# Substitutions in an antibody against staphylococcal SsaA

An arginine on a loop of the Staphylococcus secretory antigen SsaA offers an antibody a positive charge, a long side chain to lie against, and backbone groups for hydrogen bonding. The surrounding site includes a hydrophobic loop, tyrosines on strands and a helical surface.

Target sequence: MKFKKLLSRLLLATGIMFAGTFTYQNIEHTHVSHAASYNYYNRGQCTWWAYQRRAQLGKPVSNRWGNAKNWYYNAQRSGYRTGHIPRRYAVMQSTAGYYGHVAVVERVYNNGSILVSEYNYNVPLGYGTRYLSRSAARSYNYIY

Starting antibody Fv: VH: EVQLLESGGGLVQPGGSLRLSCAASGFTFSSYFMHWVRQAPGKGLEWVSSIFPEVTLTYYNYKVKGRFTISRDNSKNTLYLQMNSLRAEDTAVYYCARGTSQWFDIWGQGTMVTVSS VL: DIQMTQSPSSVSASVGDRVTITCRASQGIYLNLAWYQQKPGKAPKLLIYAASYLQSGVPSRFSGSGSGTDFTLTISSLQPEDFATYYCQQFLKEPFTFGQGTRLEIK

Modelled complex:
Amino acid sequence: MKFKKLLSRLLLATGIMFAGTFTYQNIEHTHVSHAASYNYYNRGQCTWWAYQRRAQLGKPVSNRWGNAKNWYYNAQRSGYRTGHIPRRYAVMQSTAGYYGHVAVVERVYNNGSILVSEYNYNVPLGYGTRYLSRSAARSYNYIY
Amino acid sequence: EVQLLESGGGLVQPGGSLRLSCAASGFTFSSYFMHWVRQAPGKGLEWVSSIFPEVTLTYYNYKVKGRFTISRDNSKNTLYLQMNSLRAEDTAVYYCARGTSQWFDIWGQGTMVTVSS
Amino acid sequence: DIQMTQSPSSVSASVGDRVTITCRASQGIYLNLAWYQQKPGKAPKLLIYAASYLQSGVPSRFSGSGSGTDFTLTISSLQPEDFATYYCQQFLKEPFTFGQGTRLEIK
């Protein structure tokens, strides 16, 4: 993981990357959108899928957040809204395992259960979905 | 019994068009990636196009991008390939394939497309 | 494009033989490799995905190994039904390219 690079990006988010006038948010928004233009995660990994799916949905995430276990922290430092309540199209994030795991919330049902889509969970380097109970869903982190 | 049945192949002149169909049965069609893979006579395999379980996310071999359009109708369990501006090098057996990713776990028997004067 | 180069182009072998087919990628592809078997006039059949995972219904005499650029398909004891053409395929980067094929024939 390139923490030095991540730290410099966070520092730039408070200053020069907002270059210009009232476009401060536009530069940060453009930076997030521009940084999301190419998927630098490895195809088949959970991070690759979460990036790809979020880009498809018009809700880009960074292509530089590294291992899934760091995504919640890095999303917060990048100004994303985060929490512990699932919402449709949020990234569901776990720090379990050596690399962590991320999935995308596809549906939230009335009883609080969810359907997620993911790579490399049950299918090595491949796509799958999971149904999670309300209680299981609430045990994870979410990036909105 | 999972099945994929291609149709719509035939003989066409260069610059012509064809629409291939692939009828799927025996599985939840909307939950799988669907693909087209082709094989020229006596040659190897070449990936053509893929479509995600959602009908809006597609990707193409650059050799066909702008000429071919992959689509799916999940209500009819059918995959399509619209082929326009056909060239002699597009001559091949076209296979419909299913996957949980960009490998192909179930294949149809193929439909032959011949592009010649 | 990531070029996939198979060796040998053809191999002649007897029932009961151990056969090894190799596949080399022109750049690193991690574990993003699949193996297929194709008999004449038939569609390909998936054997191995993610370099080493055996597809359901495929006999255990087939195995896959390797990572990065160098991959191997091994048939531990050839059976009559194994005479076919074998293809590797990378699924890391578009276009998802196949090797040129290895034809396995009866000696």
């Amino acid at each position: 993981m390139k923490f030095k690079k991540l730290l410099s990006r966070l520092l730039l988010a408070t200053g020069i990357m907002f270059a210009g006038t009232f476009t401060y948010q536009n530069i940060e928004h453009t930076h997030v959108s521009h940084a999301a233009s190419y998927n630098y995660y490895n195809r088949g990994q959970c991070t690759w899928w979460a990036y790809q799916r979020r880009a498809q949905l018009g809700k880009p995430v960074s292509n530089r957040w590294g291992n899934a276990k760091n995504w919640y922290y890095n999303a917060q430092r990048s100004g994303y809204r985060t929490g512990h309540i699932p919402r449709r199209y949020a990234v569901m994030q776990s720090t379990a395992g050596y690399y962590g795991h991320v999935a995308v919330v596809e549906r939230v049902y009335n009883n609080g259960s969810i359907l997620v889509s993911e790579y490399n969970y049950n299918v090595p380097l491949g796509y799958g979905t999971r149904y999670l109970s309300r209680s299981a869903a609430r045990s994870y982190n979410y990036i909105y | 019994e999972v099945q994929l049945l291609e149709s719509g192949g035939g003989l066409v002149q260069p610059g012509g068009s064809l629409r291939l169909s692939c009828a799927a049965s025996g599985f939840t069609f909307s939950s799988y990636f669907m693909h087209w893979v082709r094989q020229a006579p006596g040659k190897g395999l070449e990936w053509v196009s893929s479509i995600f379980p959602e009908v809006t996310l597609t990707y193409y071999n650059y050799k066909v991008k702008g000429r071919f359009t992959i689509s799916r109708d999940n209500s009819k369990n059918t995959l399509y390939l619209q082929m326009n501006s056909l060239r002699a090098e597009d001559t091949a057996v076209y296979y419909c394939a299913r996957g949980t990713s960009q490998w192909f776990d179930i294949w149809g028997q193929g439909t032959m497309v011949t592009v010649s004067s | 494009d990531i070029q996939m180069t198979q060796s040998p182009s053809s191999v002649s072998a007897s029932v009961g033989d151990r056969v090894t087919i190799t596949c080399r990628a022109s750049q690193g592809i991690y574990l993003n490799l699949a193996w297929y078997q194709q008999k004449p006039g038939k569609a390909p059949k998936l054997l191995i995905y993610a370099a080493s995972y055996l597809q359901s219904g495929v006999p255990s005499r087939f195995s896959g190994s390797g990572s990065g650029t160098d991959f191997t398909l091994t048939i531990s004891s050839l059976q009559p039904e194994d005479f076919a053409t074998y293809y590797c395929q990378q699924f890391l980067k578009e276009p998802f390219t196949f090797g040129q094929g290895t034809r396995l024939e009866i000696k």

Every structure and binding effect described here is predicted by computation, not measured. H: and L: mark the heavy and light chains, and unprefixed residues belong to the target. Numbering is sequential along each chain.

Initially, Arg43 forms a salt bridge with L:Glu94, rests against L:Phe96, and hydrogen-bonds with L:Asn32 and L:Leu92. Both chains cover the loop from Val123 to Gly126. Each candidate is made from, and compared with, the working design, meaning the best so far.

## H:p.Glu54Trp and L:p.Asn32Glu

With H:p.Glu54Trp and L:p.Asn32Glu, the candidate ranks far lower. H:Glu54 normally pairs with Arg53, and L:Asn32 hydrogen-bonds to the Arg43 backbone. Tryptophan lacks the charge and glutamate lacks the amide donor, so either loss could matter, but the new complex cannot be modelled reliably.

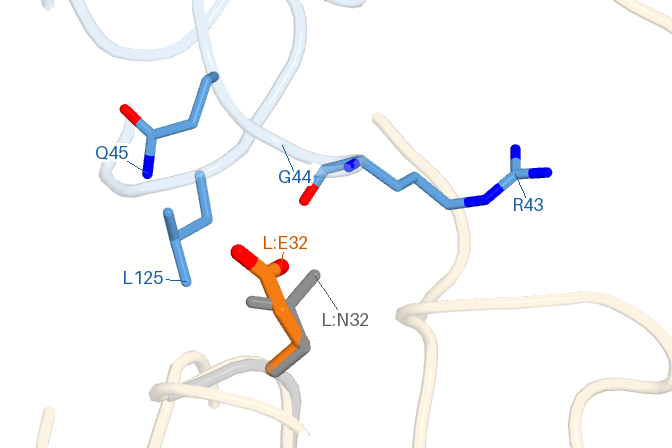
L:p.Asn32Glu is overlaid on the earlier pose, with the old side chain gray, the new one orange, and target residues, including Arg43 and Leu125, blue. In every panel, a dashed line is a polar contact in that particular model; the text goes by what most predictions agree on, which may be fewer bonds.

## L:p.Ala50Pro and L:p.Phe91Tyr

Together, L:p.Ala50Pro and L:p.Phe91Tyr are predicted to diminish binding greatly. Both original residues lie against Leu125, and L:Ala50 also meets Pro124. Proline may distort CDR-L2, or the added hydroxyl may suit this nonpolar patch poorly; the candidate's placement is too uncertain to tell.

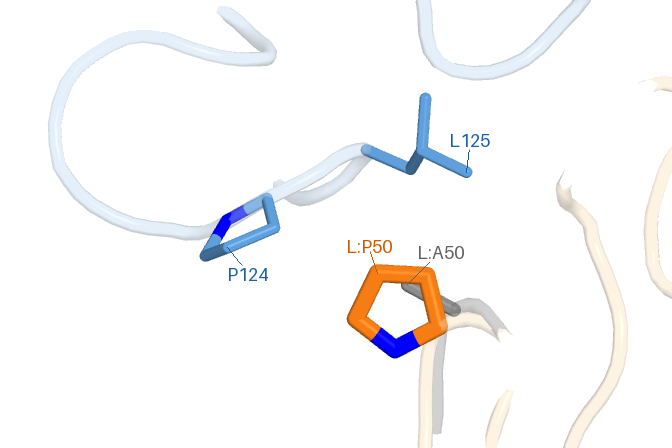
L:p.Ala50Pro is superimposed on the earlier pose beside Pro124 and Leu125.

## H:p.Ser101Asn and L:p.Phe96Tyr

Predicted affinity is lower with H:p.Ser101Asn and L:p.Phe96Tyr. In the working design, H:Ser101 grazes Tyr119, Leu125 and Gly126, while L:Phe96 supports Arg43. The larger replacements might crowd the interface, though no dependable pose confirms this.

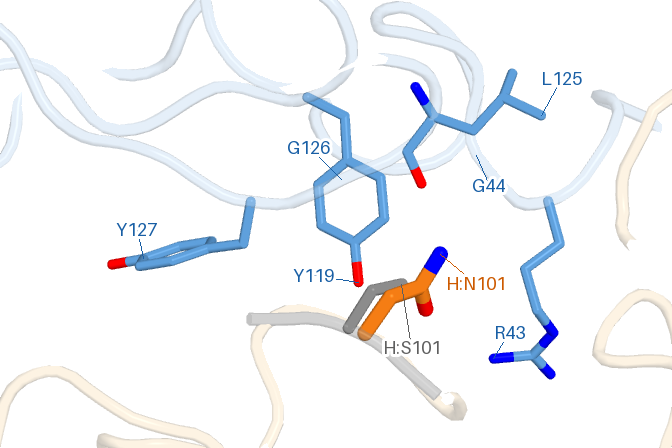
H:p.Ser101Asn appears on the earlier pose near Tyr119, Leu125 and Gly126.

## H:p.Gln102Phe

The substitution H:p.Gln102Phe ranks far higher. Glutamine at this CDR-H3 position only brushes Arg43 and Tyr119. Phenylalanine settles against Arg43, and neighbouring H:Ser101 now packs against Tyr119. An aromatic face suits arginine's flat, charged end and its aliphatic stem, which probably explains the gain. This candidate becomes the working design.

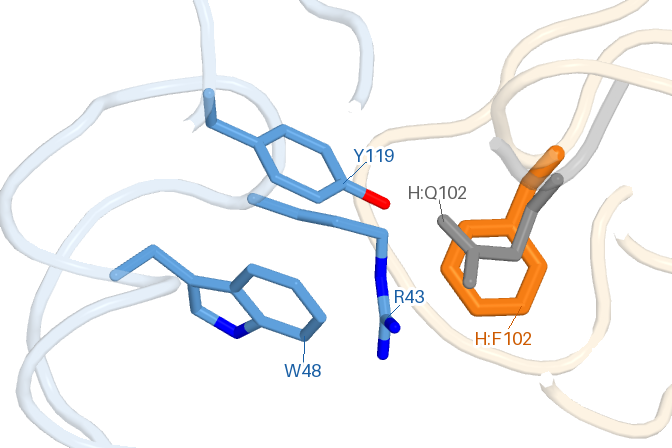
H:p.Gln102Phe is shown with Arg43, Trp48 and Tyr119.

## H:p.Phe33Tyr and L:p.Phe96Trp

The pairing of H:p.Phe33Tyr with L:p.Phe96Trp is far inferior by the score. H:Phe33 in CDR-H1 contacts Tyr119 and Tyr127, and L:Phe96 in CDR-L3 contacts Arg43. There may be little room for larger, more polar rings, but the new contacts cannot be assigned.

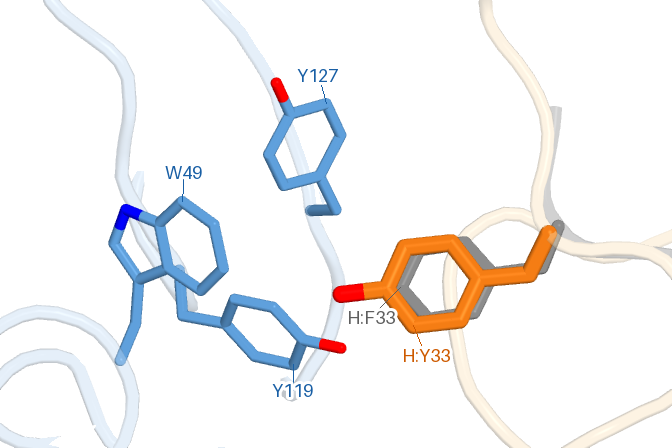
H:p.Phe33Tyr is laid over the earlier pose among Trp49, Tyr119 and Tyr127.

## L:p.Leu92Val

On its own, L:p.Leu92Val is predicted to diminish binding. The backbone hydrogen bond from this CDR-L3 position to Arg43 gives way to a glancing contact. Valine branches close to the main chain and may shift it, showing how a side chain can matter to a backbone bond.

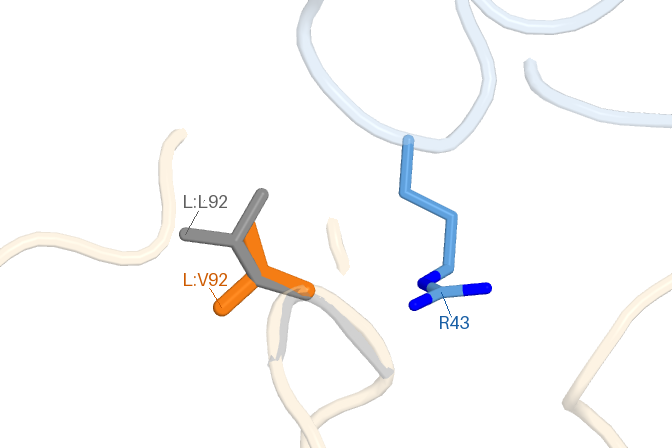
L:p.Leu92Val is shown beside Arg43, with the old binder overlaid on the new pose.

## H:p.Val55Asp and H:p.Leu57Ile

Combining H:p.Val55Asp and H:p.Leu57Ile leaves predicted affinity about the same. In CDR-H2, aspartate gains a salt bridge to Arg53 where valine has no lasting contact, and isoleucine sits more firmly against Gln56. These added contacts do not explain the flat result, and neither substitution is kept.

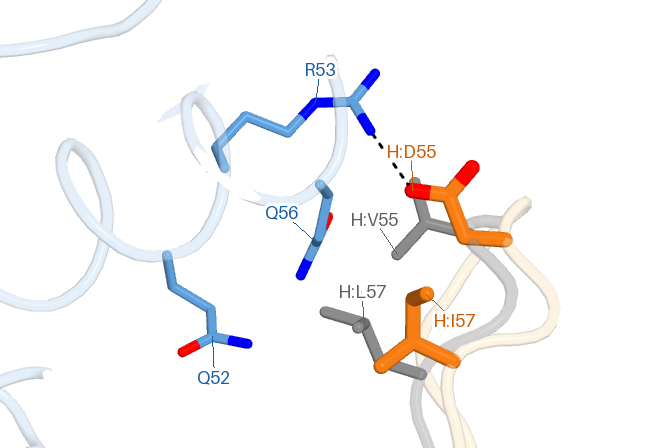
H:p.Val55Asp and H:p.Leu57Ile appear with Gln52, Arg53 and Gln56.

## L:p.Tyr30Phe and L:p.Phe91Leu

The candidate carrying L:p.Tyr30Phe and L:p.Phe91Leu ranks far lower. L:Tyr30 rests on Asn42 and L:Phe91 on Leu125. Removing the hydroxyl beside a polar residue, or the ring beside a hydrophobic one, could be responsible, although no trustworthy pose emerges.

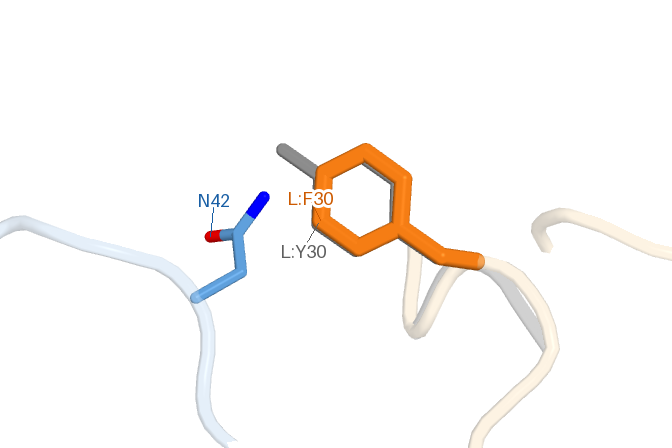
L:p.Tyr30Phe is placed on the earlier pose next to Asn42.

## L:p.Tyr53Leu and L:p.Phe96Val

Predicted affinity is much lower with L:p.Tyr53Leu and L:p.Phe96Val. The original rings cover Pro124 and Arg43, respectively. Smaller aliphatic groups presumably offer less packing surface, but how this candidate sits remains unresolved.

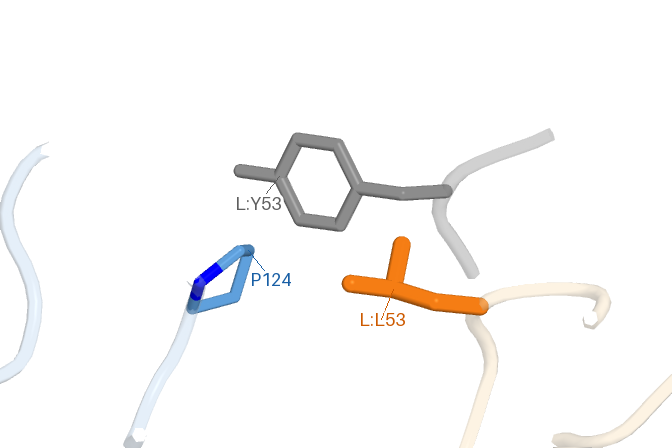
L:p.Tyr53Leu is drawn with Pro124.

## L:p.Leu31Ile and L:p.Tyr49Leu

By the score, L:p.Leu31Ile with L:p.Tyr49Leu is far inferior. L:Ile31 skims Leu125 just as leucine does, whereas framework residue L:Leu49 loses tyrosine's contact with Pro124. H:Thr100 gains packing with Val123, but H:Trp103 loses it, and L:Ala50 and L:Tyr53 loosen from Leu125 and Pro124, respectively. L:Tyr49 may therefore help seat the whole loop, though its effect is not isolated.

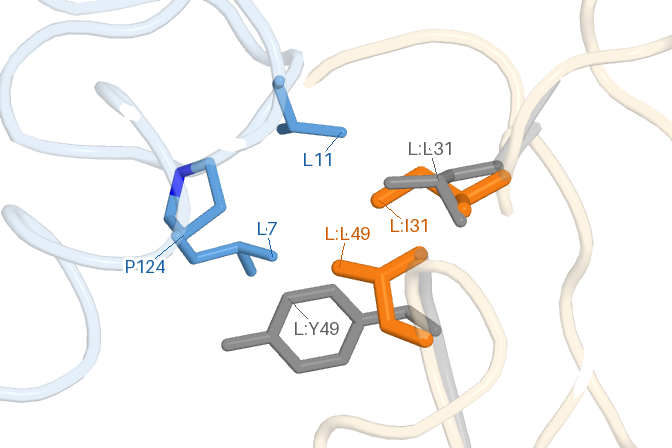
L:p.Leu31Ile and L:p.Tyr49Leu appear with Leu7, Leu11 and Pro124, the old binder overlaid on the new pose.

## L:p.Asn32Tyr

The substitution L:p.Asn32Tyr ranks lower. Tyrosine at this CDR-L1 position still hydrogen-bonds to the Arg43 backbone and adds packing against Arg43, Gly44 and Leu125. However, H:Ser101 loses both its hydrogen bond and its packing with Tyr119. Extra bulk seems to buy local contact at the heavy chain's expense.

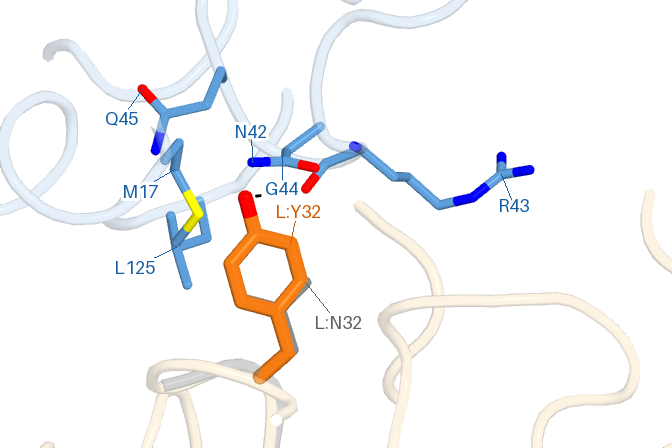
L:p.Asn32Tyr is shown near Arg43, Gly44 and Leu125, with the old binder superimposed on the new pose.

## H:p.Val55Trp and H:p.Tyr59Glu

Together, H:p.Val55Trp and H:p.Tyr59Glu are predicted to boost binding. Tryptophan reaches Arg53 and Gln56 from a previously unengaged position. Glutamate trades tyrosine's hydrogen bond with Gln52 for a salt bridge to Arg43, and H:Ser101 gains a hydrogen bond to the Leu125 backbone. Either added surface or charge pairing could contribute. Both substitutions enter the working design.

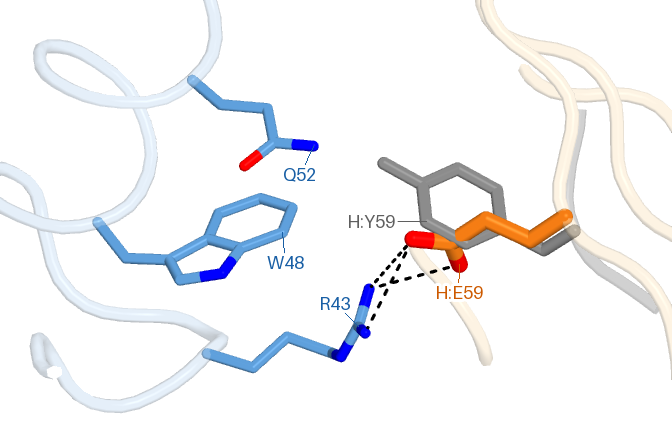
H:p.Tyr59Glu is drawn with Arg43, Trp48 and Gln52.

## H:p.Leu57Ile

Tried alone, H:p.Leu57Ile ranks about level with the working design. Both isomers lie against Gln56, suggesting that the branch point matters little here. Leucine stays.

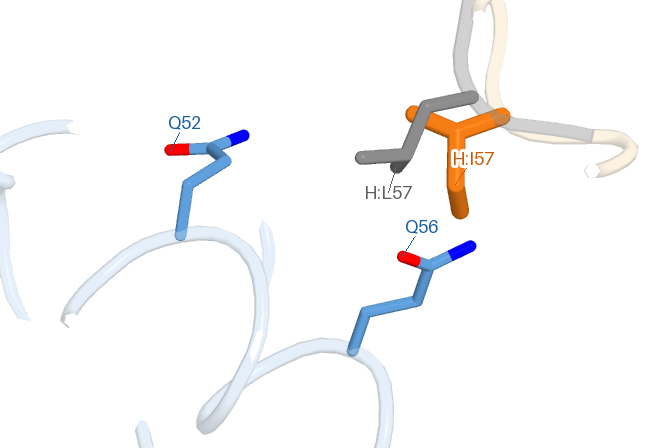
H:p.Leu57Ile appears beside Gln52 and Gln56.

## H:p.Trp55Val

The reversion H:p.Trp55Val leaves predicted affinity essentially unchanged. Valine touches Gln56 but gives up Arg53. Because this candidate retains H:Glu59, it points to the glutamate as the main source of that pair's gain. The working design keeps tryptophan.

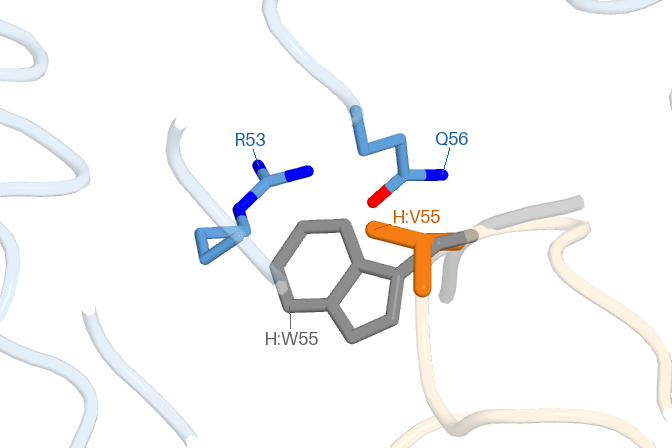
H:p.Trp55Val is shown with Arg53 and Gln56, the old binder laid over the new pose.

## L:p.Leu31Ile and L:p.Tyr53Arg

A candidate with L:p.Leu31Ile and L:p.Tyr53Arg is inferior by the score. Isoleucine makes fuller contact with Leu125, and arginine still meets Pro124, so the contacts alone do not account for the drop. Proline may prefer a flat aromatic partner to a flexible, charged one.

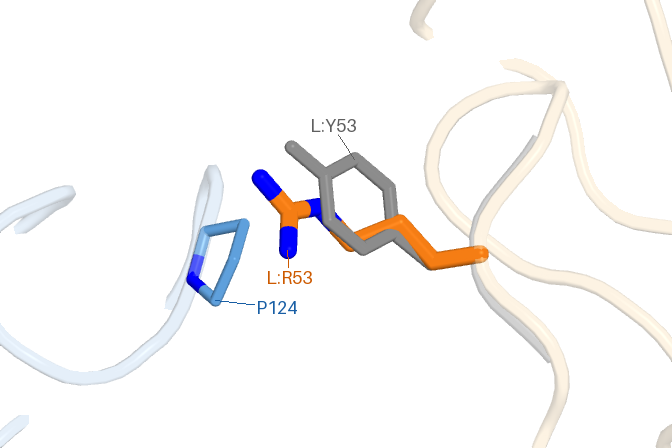
L:p.Tyr53Arg appears beside Pro124, with the old binder overlaid on the new pose.

## H:p.Trp55Asp and H:p.Thr100Leu

Predicted affinity is higher with H:p.Trp55Asp and H:p.Thr100Leu. Aspartate surrenders the packing against Arg53 and Gln56 and finds no stable partner. Leucine in CDR-H3 preserves the backbone-to-backbone hydrogen bond with Tyr127 and adds hydrophobic contact with Val123. That contact is a plausible explanation, but neither substitution is tested alone. Both are kept.

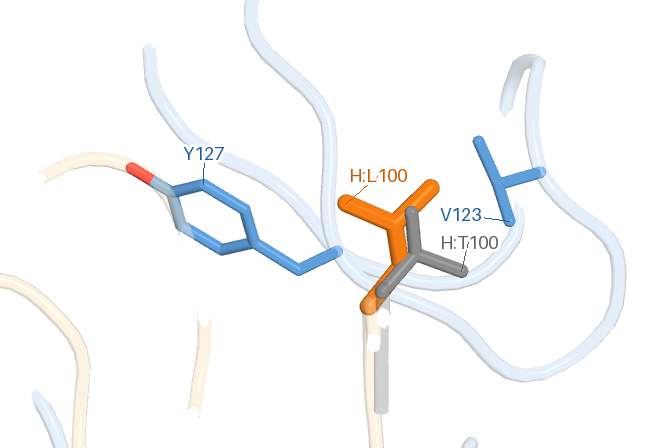
H:p.Thr100Leu is drawn with Val123 and Tyr127.

## The resulting design

This last candidate is the best overall and ranks far higher than the starting antibody, with a confidently predicted interface. Its net substitutions are H:p.Val55Asp, H:p.Tyr59Glu, H:p.Thr100Leu and H:p.Gln102Phe.

Final sequence: VH: EVQLLESGGGLVQPGGSLRLSCAASGFTFSSYFMHWVRQAPGKGLEWVSSIFPEDTLTEYNYKVKGRFTISRDNSKNTLYLQMNSLRAEDTAVYYCARGLSFWFDIWGQGTMVTVSS VL: DIQMTQSPSSVSASVGDRVTITCRASQGIYLNLAWYQQKPGKAPKLLIYAASYLQSGVPSRFSGSGSGTDFTLTISSLQPEDFATYYCQQFLKEPFTFGQGTRLEIK

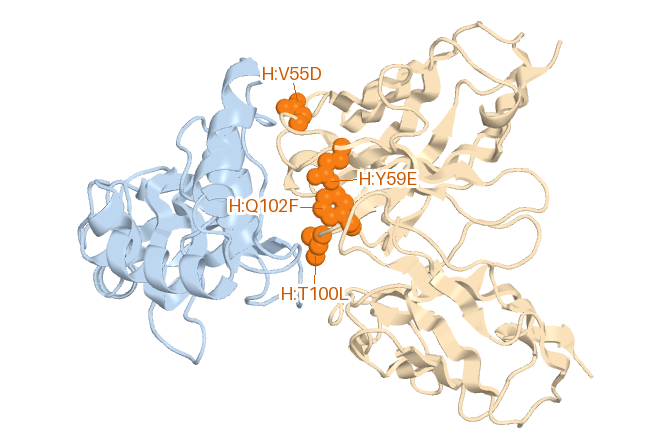
The whole complex shows the target in pale blue and the binder in pale orange, with side chains that differ from the start as orange spheres.

## What SsaA wants from a binder

The predictions favor surrounding Arg43 with aromatic rings at H:Phe102 and L:Phe96, a negative charge at H:Glu59, and hydrogen bonds from compact L:Asn32 and the L:Leu92 backbone. Next door, L:Tyr30 supplies a polar ring for Asn42.

Along the Val123 to Gly126 loop, they favor hydrophobic and aromatic cover from H:Leu100, H:Trp103, L:Tyr49, L:Tyr53, L:Phe91 and small L:Ala50. The strand tyrosines are met by H:Phe33, H:Pro53 and the small, polar H:Ser101, while H:Phe52 covers Trp48 and Trp49. Positions H:55 and H:57 appear tolerant of the side chains tried.

The predictions argue against extra bulk at L:32 and valine at L:92. They also discourage altering the light chain's contacting aromatics, even conservatively, although that evidence comes entirely from paired substitutions. An added contact is most promising when it leaves the rest of the interface in place.